# Side-chain swaps in a minibinder against a cytidyltransferase-like protein

The target is a cytidyltransferase-like domain-containing protein from Roseobacteraceae, possibly a single domain of it.

Target sequence: MIHTSAPTRAGHGTMPSAATGQPVRNVLTYGAFDGLTVDHAQWLRRLSRLGSDLIVGCTTDDFCSYLGTPVHTPFKTRRAMLESCRFVSRVIAVDGWEQRWSDIVNHDISILVLPEGARQELEGLDAIVQVLEIPTAWPVPKSDYPRAALTA

Starting binder, 71 residues: MEEERRRYVRRKNGRLIFLDILIVREDGKIRIYVFLKTDDGEDIDGQLFKVELDDEDVARTVISNFEKLVQ

Folding the sequences together gives this model.
């Protein structure tokens, strides 16, 4: 009987997280992350503490250009840097904001994190995910995912 | 096998930032290890980034981007 008793933690790590659907708290944030700084690293660490895994949706070069905010670092490099970060569990490519619904569902996201003042895409999303604004120490380049984010 | 270390100390907004980048070249692989410490109580223990690459141009770009951590 000794082979099944291991309840020393608050309910994670002992059992798979698929049971009632809440031990896993995956965290999602989006951004280009063009030119990582210490402020980005500290922010990613804070996000990683909110849950089990931190997933970063990294915007592709083409999408950044479409948005009018081109990046200086190619997507391949930005992705590699994020994937190398200890606080980041997974990086997904972002080609359009409409994918946020699938991203939340397909990756079992519990918490969507936005920089302060960038919550324009909340309509409808806050029905399926908890939304948190967490301040950044850097200027958010463009927070206008505006009309598409506001219409749902 | 070749090792290179790049160490930076910067003061930014009243805090000290210590950046240590270790670059190891062996068997056609380039391994980059990045350590970051600050004195502001925002605890980042241990290795912050680790990446393995096999392309020198990509590695050069990645290293240059890690150096921006102290900006």
């Amino acid at each position: 009987m000794i082979h099944t008793s291991a309840p020393t933690r608050a309910g994670h790590g002992t059992m798979p997280s698929a049971a009632t659907g809440q031990p896993v708290r995956n965290v999602l944030t989006y951004g280009a992350f063009d030119g990582l700084t210490v402020d980005h690293a500290q922010w990613l660490r804070r996000l990683s503490r909110l849950g089990s895994d931190l997933i970063v949706g990294c915007t592709t070069d083409d999408f950044c250009s479409y948005l009018g905010t081109p990046v200086h670092t190619p997507f391949k490099t930005r992705r590699a840097m994020l994937e190398s970060c200890r606080f980041v569990s997974r990086v997904i490519a972002v080609d359009g904001w409409e994918q946020r619904w699938s991203d939340i569902v397909n990756h079992d996201i519990s918490i969507l994190v936005l920089p302060e003042g960038a919550r324009q895409e909340l309509e409808g999303l806050d029905a399926i995910v908890q939304v948190l604004e967490i301040p950044t120490a850097w200027p958010v380049p463009k927070s206008d995912y505006p009309r598409a984010a506001l219409t749902a | 096998m070749e090792e290179e270390r790049r160490r930076y100390v910067r003061r930014k907004n009243g805090r000290l930032i210590f950046l240590d980048i270790l670059i190891v070249r062996e068997d056609g692989k380039i391994r980059i290890y990045v350590f970051l410490k600050t004195d502001d109580g925002e605890d980042i223990d241990g290795q912050l980034f680790k990446v393995e690459l096999d392309d020198e141009d990509v590695a050069r770009t990645v290293i240059s981007n890690f150096e921006k951590l102290v900006q």

The target site combines nonpolar side chains (L36, V38, A41, A80, M81, F87), a polar helix face (D39, Q42, R45) and accessible backbone at S84 and R86. All structures, and the effects of every swap, are computed rather than measured. Each round modifies the running best, initially the starting binder, and swaps always name binder residues.

## Round 1: D43→A + L48→D + F49→H

Binder D43 and L48 make backbone hydrogen bonds to target R45 and R86, respectively. L48 also touches target F87, while F49 rests against target L36, M81, S84 and C85. Do these swaps weaken or strengthen the predicted grip?

Result: They weaken it greatly, and no reliable pose emerges. Putting polar groups into nonpolar contacts is a likely cause, though no single swap can be blamed.

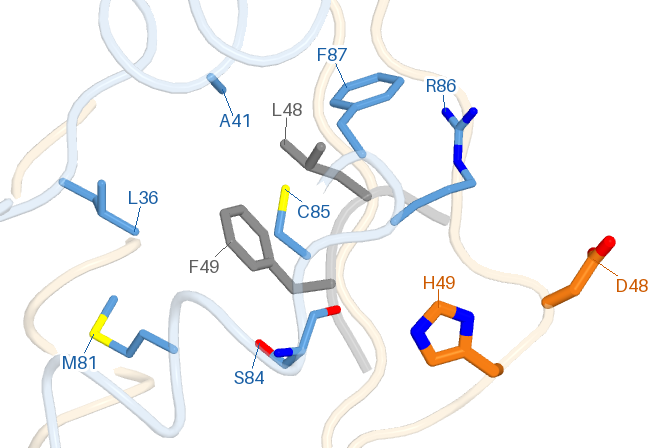
F49→H + L48→D overlaid on the earlier pose near target M81, R86 and F87, with old side chains gray, new ones orange and target residues blue. In every panel, a dashed line is a polar contact in that particular model; the discussion ignores those that don't recur across predictions.

## Round 2: F49→L

On binder strand 4, F49 lies against target L36, M81, S84 and C85. Does leucine here weaken the modelled interaction?

Result: Yes, severely. The binder can no longer be placed with confidence. Leucine is still hydrophobic, so this patch probably needs the size or flat shape of the ring.

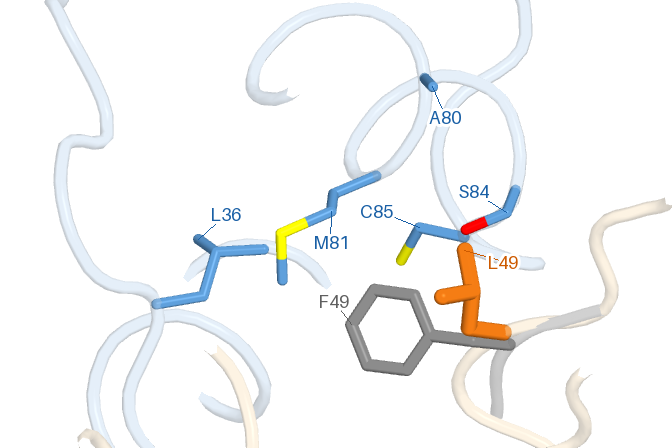
F49→L overlaid on the earlier pose, among target L36, M81, S84 and C85.

## Round 3: D45→Y + Q47→L + T61→I

Binder loop residues D45 and Q47 make backbone hydrogen bonds to target R86, and T61, in the helix, touches target T77. True or false: this variant is predicted to outperform the running best.

Result: False, it is predicted to underperform. All three positions keep those contacts, but binder T38, D40 and E42 lose theirs with target Q42. That loss may explain the decline, but it cannot be traced to one swap.

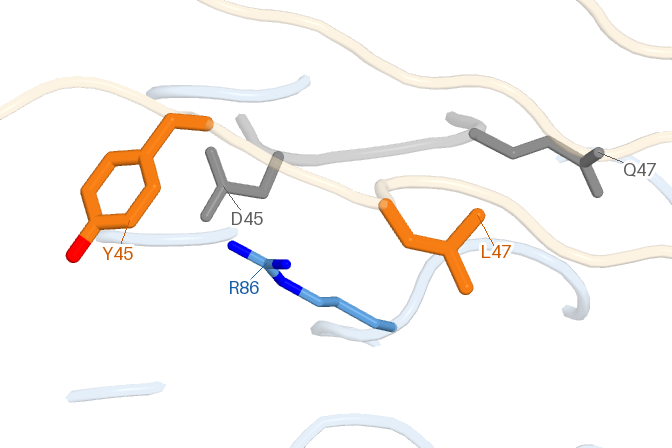
D45→Y + Q47→L beside target R86.

## Round 4: I44→N

From a binder loop, I44 nestles against target A41, R45 and F87. What is the impact of asparagine on computed binding strength?

Result: It decreases sharply, leaving no dependable pose. Asparagine is similar in size but polar, which suggests that this spot needs a nonpolar side chain.

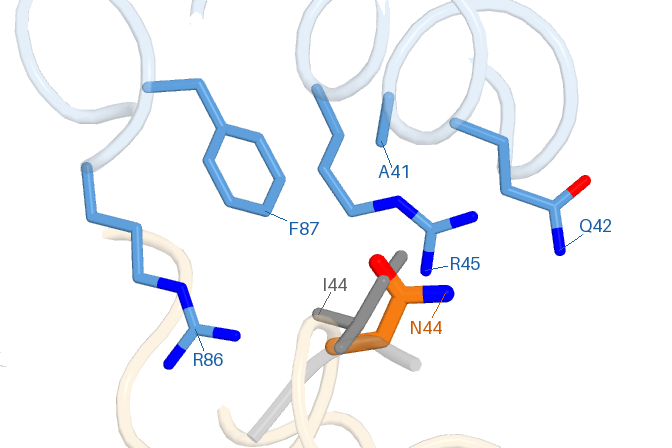
I44→N near target A41, R45 and F87.

## Round 5: L69→E

In the binder helix, L69 contacts target L36 and T37 and shares a backbone hydrogen bond with target V38. What is the expected outcome of glutamate here?

Result: Probably much diminished binding. The prediction settles on no clear arrangement, perhaps because a charge is costly to bury where leucine sat.

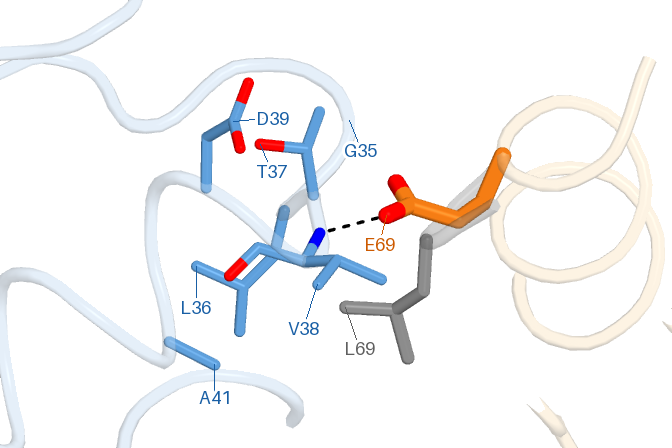
L69→E beside target L36, T37 and V38.

## Round 6: L48→F

On binder strand 4, L48 pairs its backbone with that of target R86 and leans on target F87. Which way does predicted affinity move with phenylalanine?

Result: Steeply downward, with no trustworthy pose. A bulkier ring may not fit beside target F87 while the two backbones remain paired.

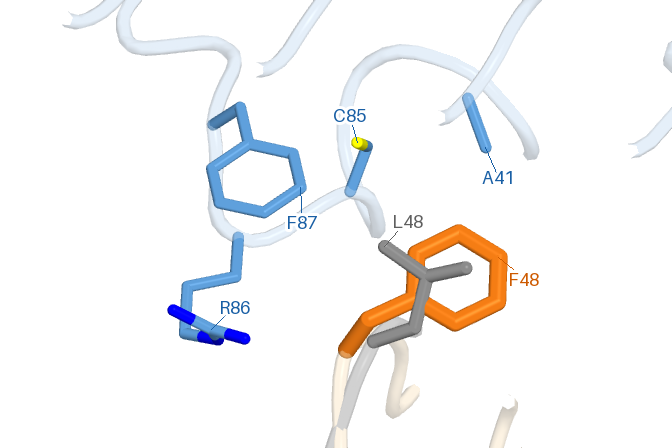
L48→F overlaid on the earlier pose, near target A41, R86 and F87.

## Round 7: I44→Y

Binder I44 presents a compact hydrocarbon to target A41, R45 and F87. Does tyrosine weaken or strengthen the modelled grip?

Result: It weakens it. Y44 touches target R45 and F87 but not A41, and binder R15, T38 and D40 lose their hydrogen bonds to target Q42. The ring seems to preserve some packing while disturbing its surroundings.

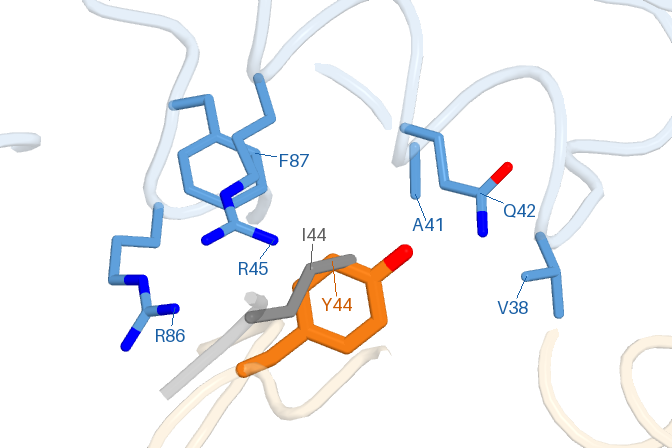
I44→Y among target A41, Q42, R45 and F87.

## Round 8: I44→L + L48→Q + L69→V

Binder I44 and L48 both touch target F87, while L69 meets target L36 and T37. Do these swaps weaken the predicted interaction?

Result: Yes, by a wide margin, and the binder's placement becomes uncertain. Three nonpolar contacts change in shape or polarity at once, so any of them could be responsible.

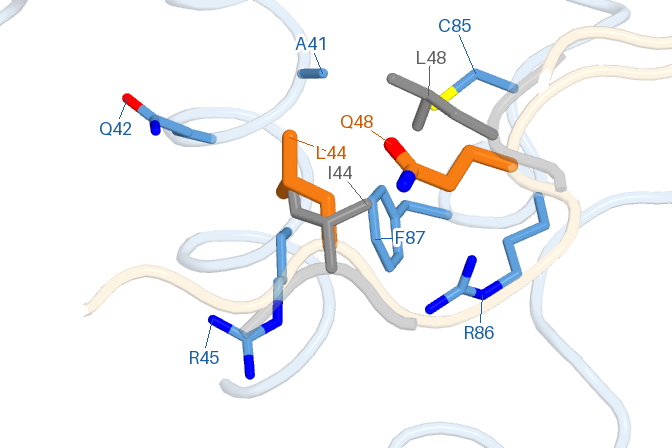
I44→L + L48→Q near target A41, R45 and F87.

## Round 9: L36→V

The binder's own L36, on strand 3, rests against target V38. True or false: the valine variant is expected to bind better than the running best.

Result: True, it is expected to bind far better, and it becomes the running best. V36 has no consistent target contact. Binder D43 gains packing and a salt bridge with target R45, while R15 loses its salt bridge to target D39, and T38 and D40 their hydrogen bonds to target Q42. A smaller residue may let the surfaces settle together, but the contacts do not clearly explain so large a gain.

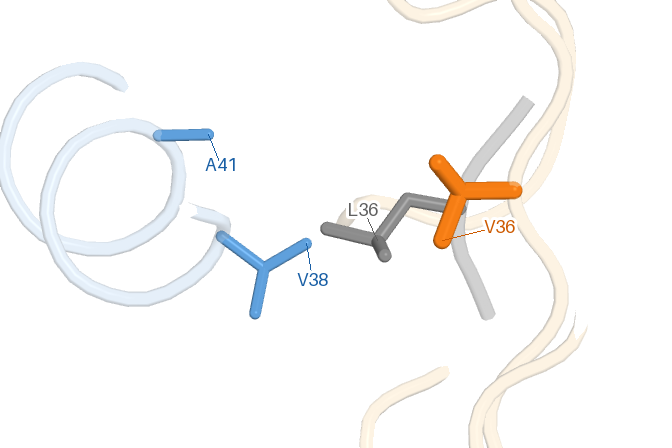
L36→V opposite target V38 and A41.

## Round 10: K50→L

On binder strand 4, K50 bonds backbone to backbone with target S84. How does leucine affect computed binding strength?

Result: It decreases. The backbone bond survives, so the contacts leave this unexplained. Lysine may simply suit a partly exposed position better.

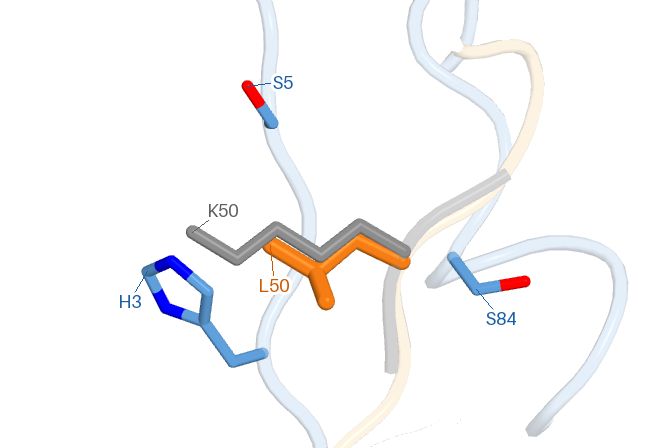
K50→L with target H3, S5 and S84.

## Round 11: I17→F + D43→R + F49→L

Binder I17 grazes target V38, D43 forms a salt bridge with target R45, and F49 contacts target L36, S84 and C85. What binding outcome is expected?

Result: Probably greatly diminished binding, with no credible pose. F49→L was damaging alone in round 2, and arginine at 43 could repel target R45, but the contributions cannot be separated here.

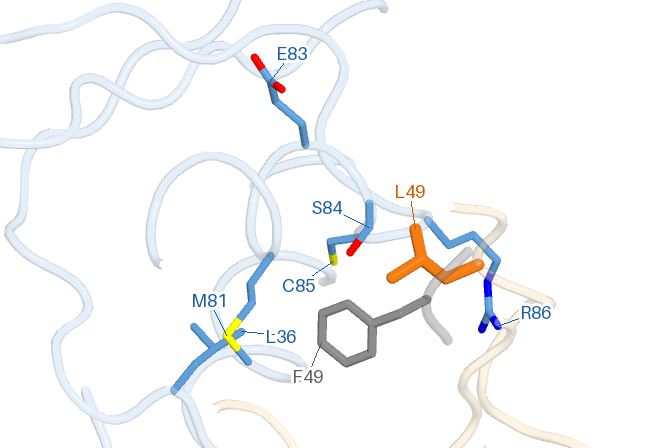
F49→L overlaid on the earlier pose, beside target L36, S84 and C85.

## Round 12: V51→N + K68→L + L69→Q

Binder V51 touches target S84, and K68 brushes target L36 and T37. Binder L69 contacts target T37 and the backbone of V38. In which direction does modelled affinity move?

Result: Far downward, and no well-defined complex appears. A polar residue at 69 is a plausible cause, echoing round 5, although the other swaps may contribute.

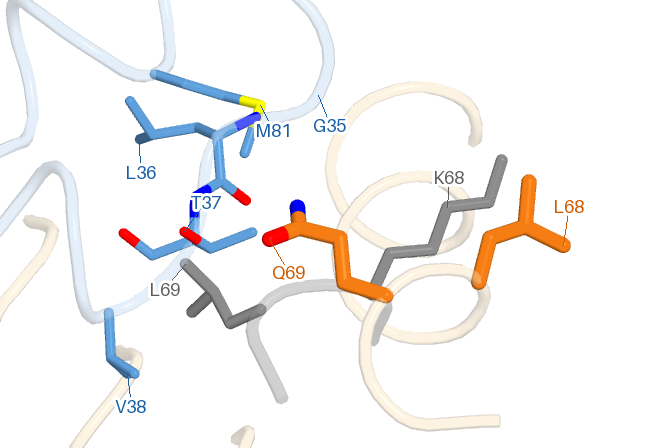
L69→Q + K68→L overlaid on the earlier pose, near target L36, T37 and V38.

## Round 13: F66→L

From the binder helix, F66 presses against target M81. Does leucine weaken or strengthen the predicted grip?

Result: It weakens it drastically, leaving the pose in doubt. Aromatic rings pack favorably with methionine, and the smaller leucine probably cannot reproduce that fit.

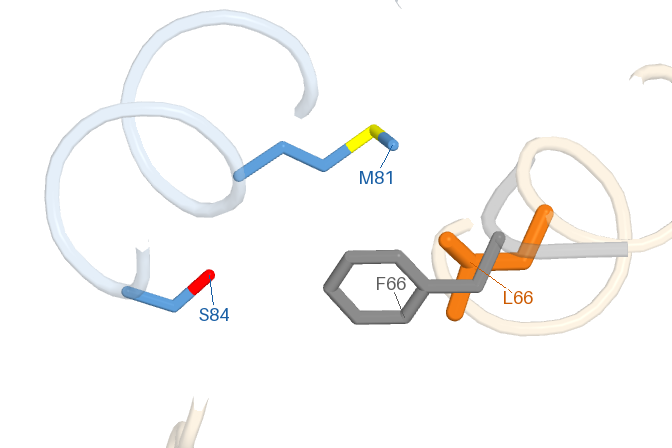
F66→L overlaid on the earlier pose, beside target M81 and S84.

## Round 14: I44→V

In the running best, binder I44 touches target V38, Q42, R45 and F87. Does valine weaken the computed interaction?

Result: Yes, it does. V44 retains target Q42, R45 and F87 but exchanges V38 for A41. With one carbon fewer, it likely fills the space less completely.

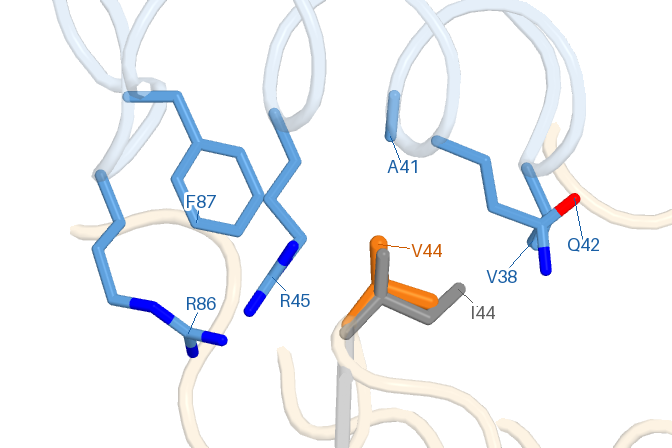
I44→V among target V38, A41, Q42, R45 and F87.

## Round 15: Q47→L

Binder loop residue Q47 makes a backbone hydrogen bond to target R86. True or false: the leucine variant is predicted to outperform the running best.

Result: True, and the swap is carried forward. L47 keeps the same bond, so the contacts offer no explanation. This swap was also in the losing combination of round 3, on an earlier design, a reminder that a group's outcome need not apply to each member.

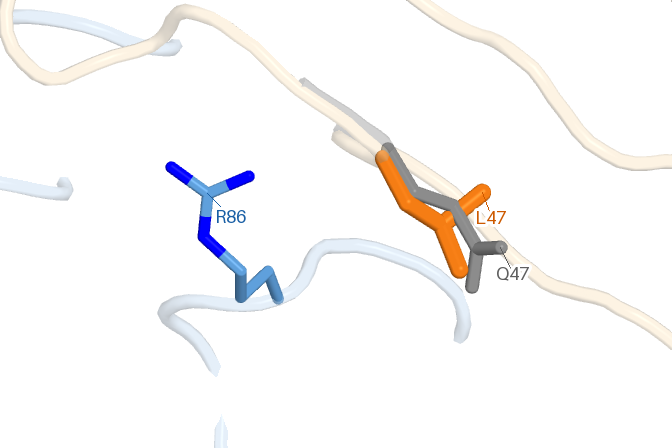
Q47→L beside target R86.

## Round 16: T61→I + V62→M + N65→Q

Binder helix residues T61, V62 and N65 all touch target T77, and N65 also reaches target M81. What is the impact on predicted binding strength?

Result: It increases, and all three swaps are kept. I61 only skims target T77, M62 lies against target A80 and M81, and Q65 retains target T77 and M81. Elsewhere, binder I17 gains packing with target V38, and D40 and E42 gain contacts with target Q42. Binder D43, V51 and L69 give up interactions with target R86, S84 and L36, respectively. Longer side chains may reach the target helix better, but none can be credited alone.

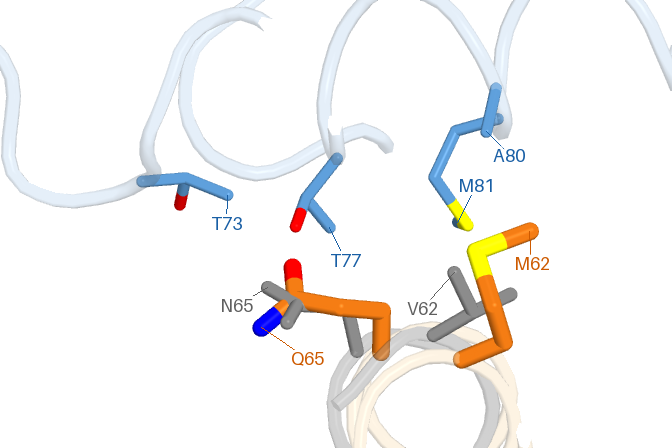
N65→Q + V62→M facing target T73, T77, A80 and M81.

## Round 17: R15→Y

On binder strand 2, R15 once again forms a salt bridge with target D39, and it hydrogen-bonds to target Q42. What is the expected outcome of tyrosine here?

Result: Probably diminished binding. Y15 hardly reaches either partner, and hydrogen bonds from binder D40 and D43 to target Q42 and R45 disappear. This polar patch apparently favors arginine's charge and reach.

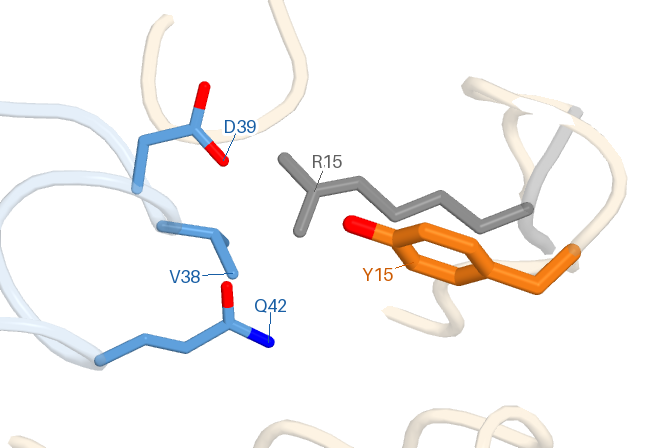
R15→Y near target V38, D39 and Q42.

## Round 18: V51→I

On binder strand 4, V51 now makes only glancing contact with target S84. Where does predicted affinity move with isoleucine?

Result: Essentially nowhere, so the running best keeps valine. I51 packs against target S84 and binder L69 regains target L36, but binder I17 and D40 lose contacts with target V38 and Q42. The gains and losses may cancel.

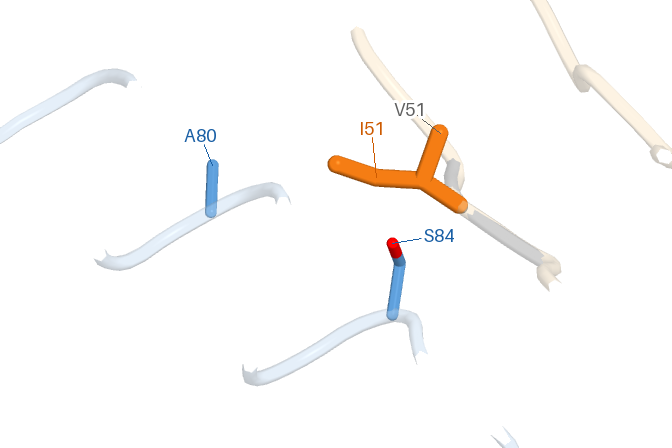
V51→I beside target A80 and S84.

## The overall best and what the target wants

The best design comes from round 16 and carries L36→V + Q47→L + T61→I + V62→M + N65→Q. Its interface is confidently modelled, and it is predicted to bind far better than the start.

Final sequence: MEEERRRYVRRKNGRLIFLDILIVREDGKIRIYVFVKTDDGEDIDGLLFKVELDDEDVARIMISQFEKLVQ

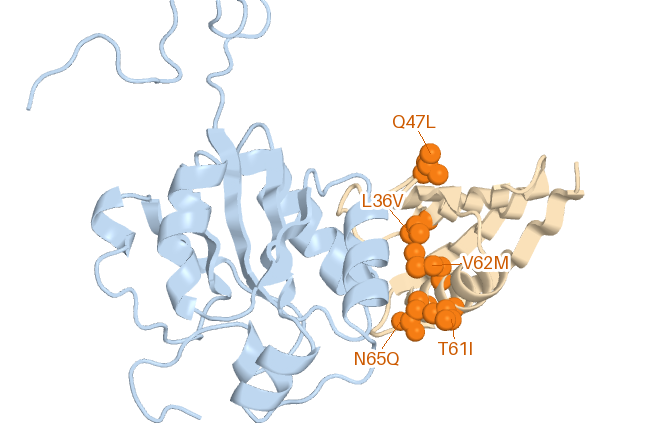
The whole final complex, with the target pale blue, the binder pale orange and side chains that differ from the start as orange spheres.

The predictions favor a binder whose strand pairs with the backbone of target S84 and R86, through positions 50 and 48, amid closely fitted nonpolar side chains. They favor phenylalanine at 49 against target L36, S84 and C85, and at 66 against target M81. Beside target F87, isoleucine at 44 and leucine at 48 fare best of those tried, as does leucine at 69 beside target T37.

Around this core, the preferred design pairs binder K12 and R15 with target D39, sets an acidic loop near target R45, and keeps lysine at 50. Valine at 36, leucine at 47 and the joint helix change to I61, M62 and Q65 improve predicted binding.

The predictions argue against polar residues at binder positions 44 and 69, leucine in place of either core phenylalanine, and tyrosine at 15. They also disfavor extra bulk at 44 or 48 and a shorter side chain at 44, so a core residue appears to need a matching shape as well as hydrophobicity.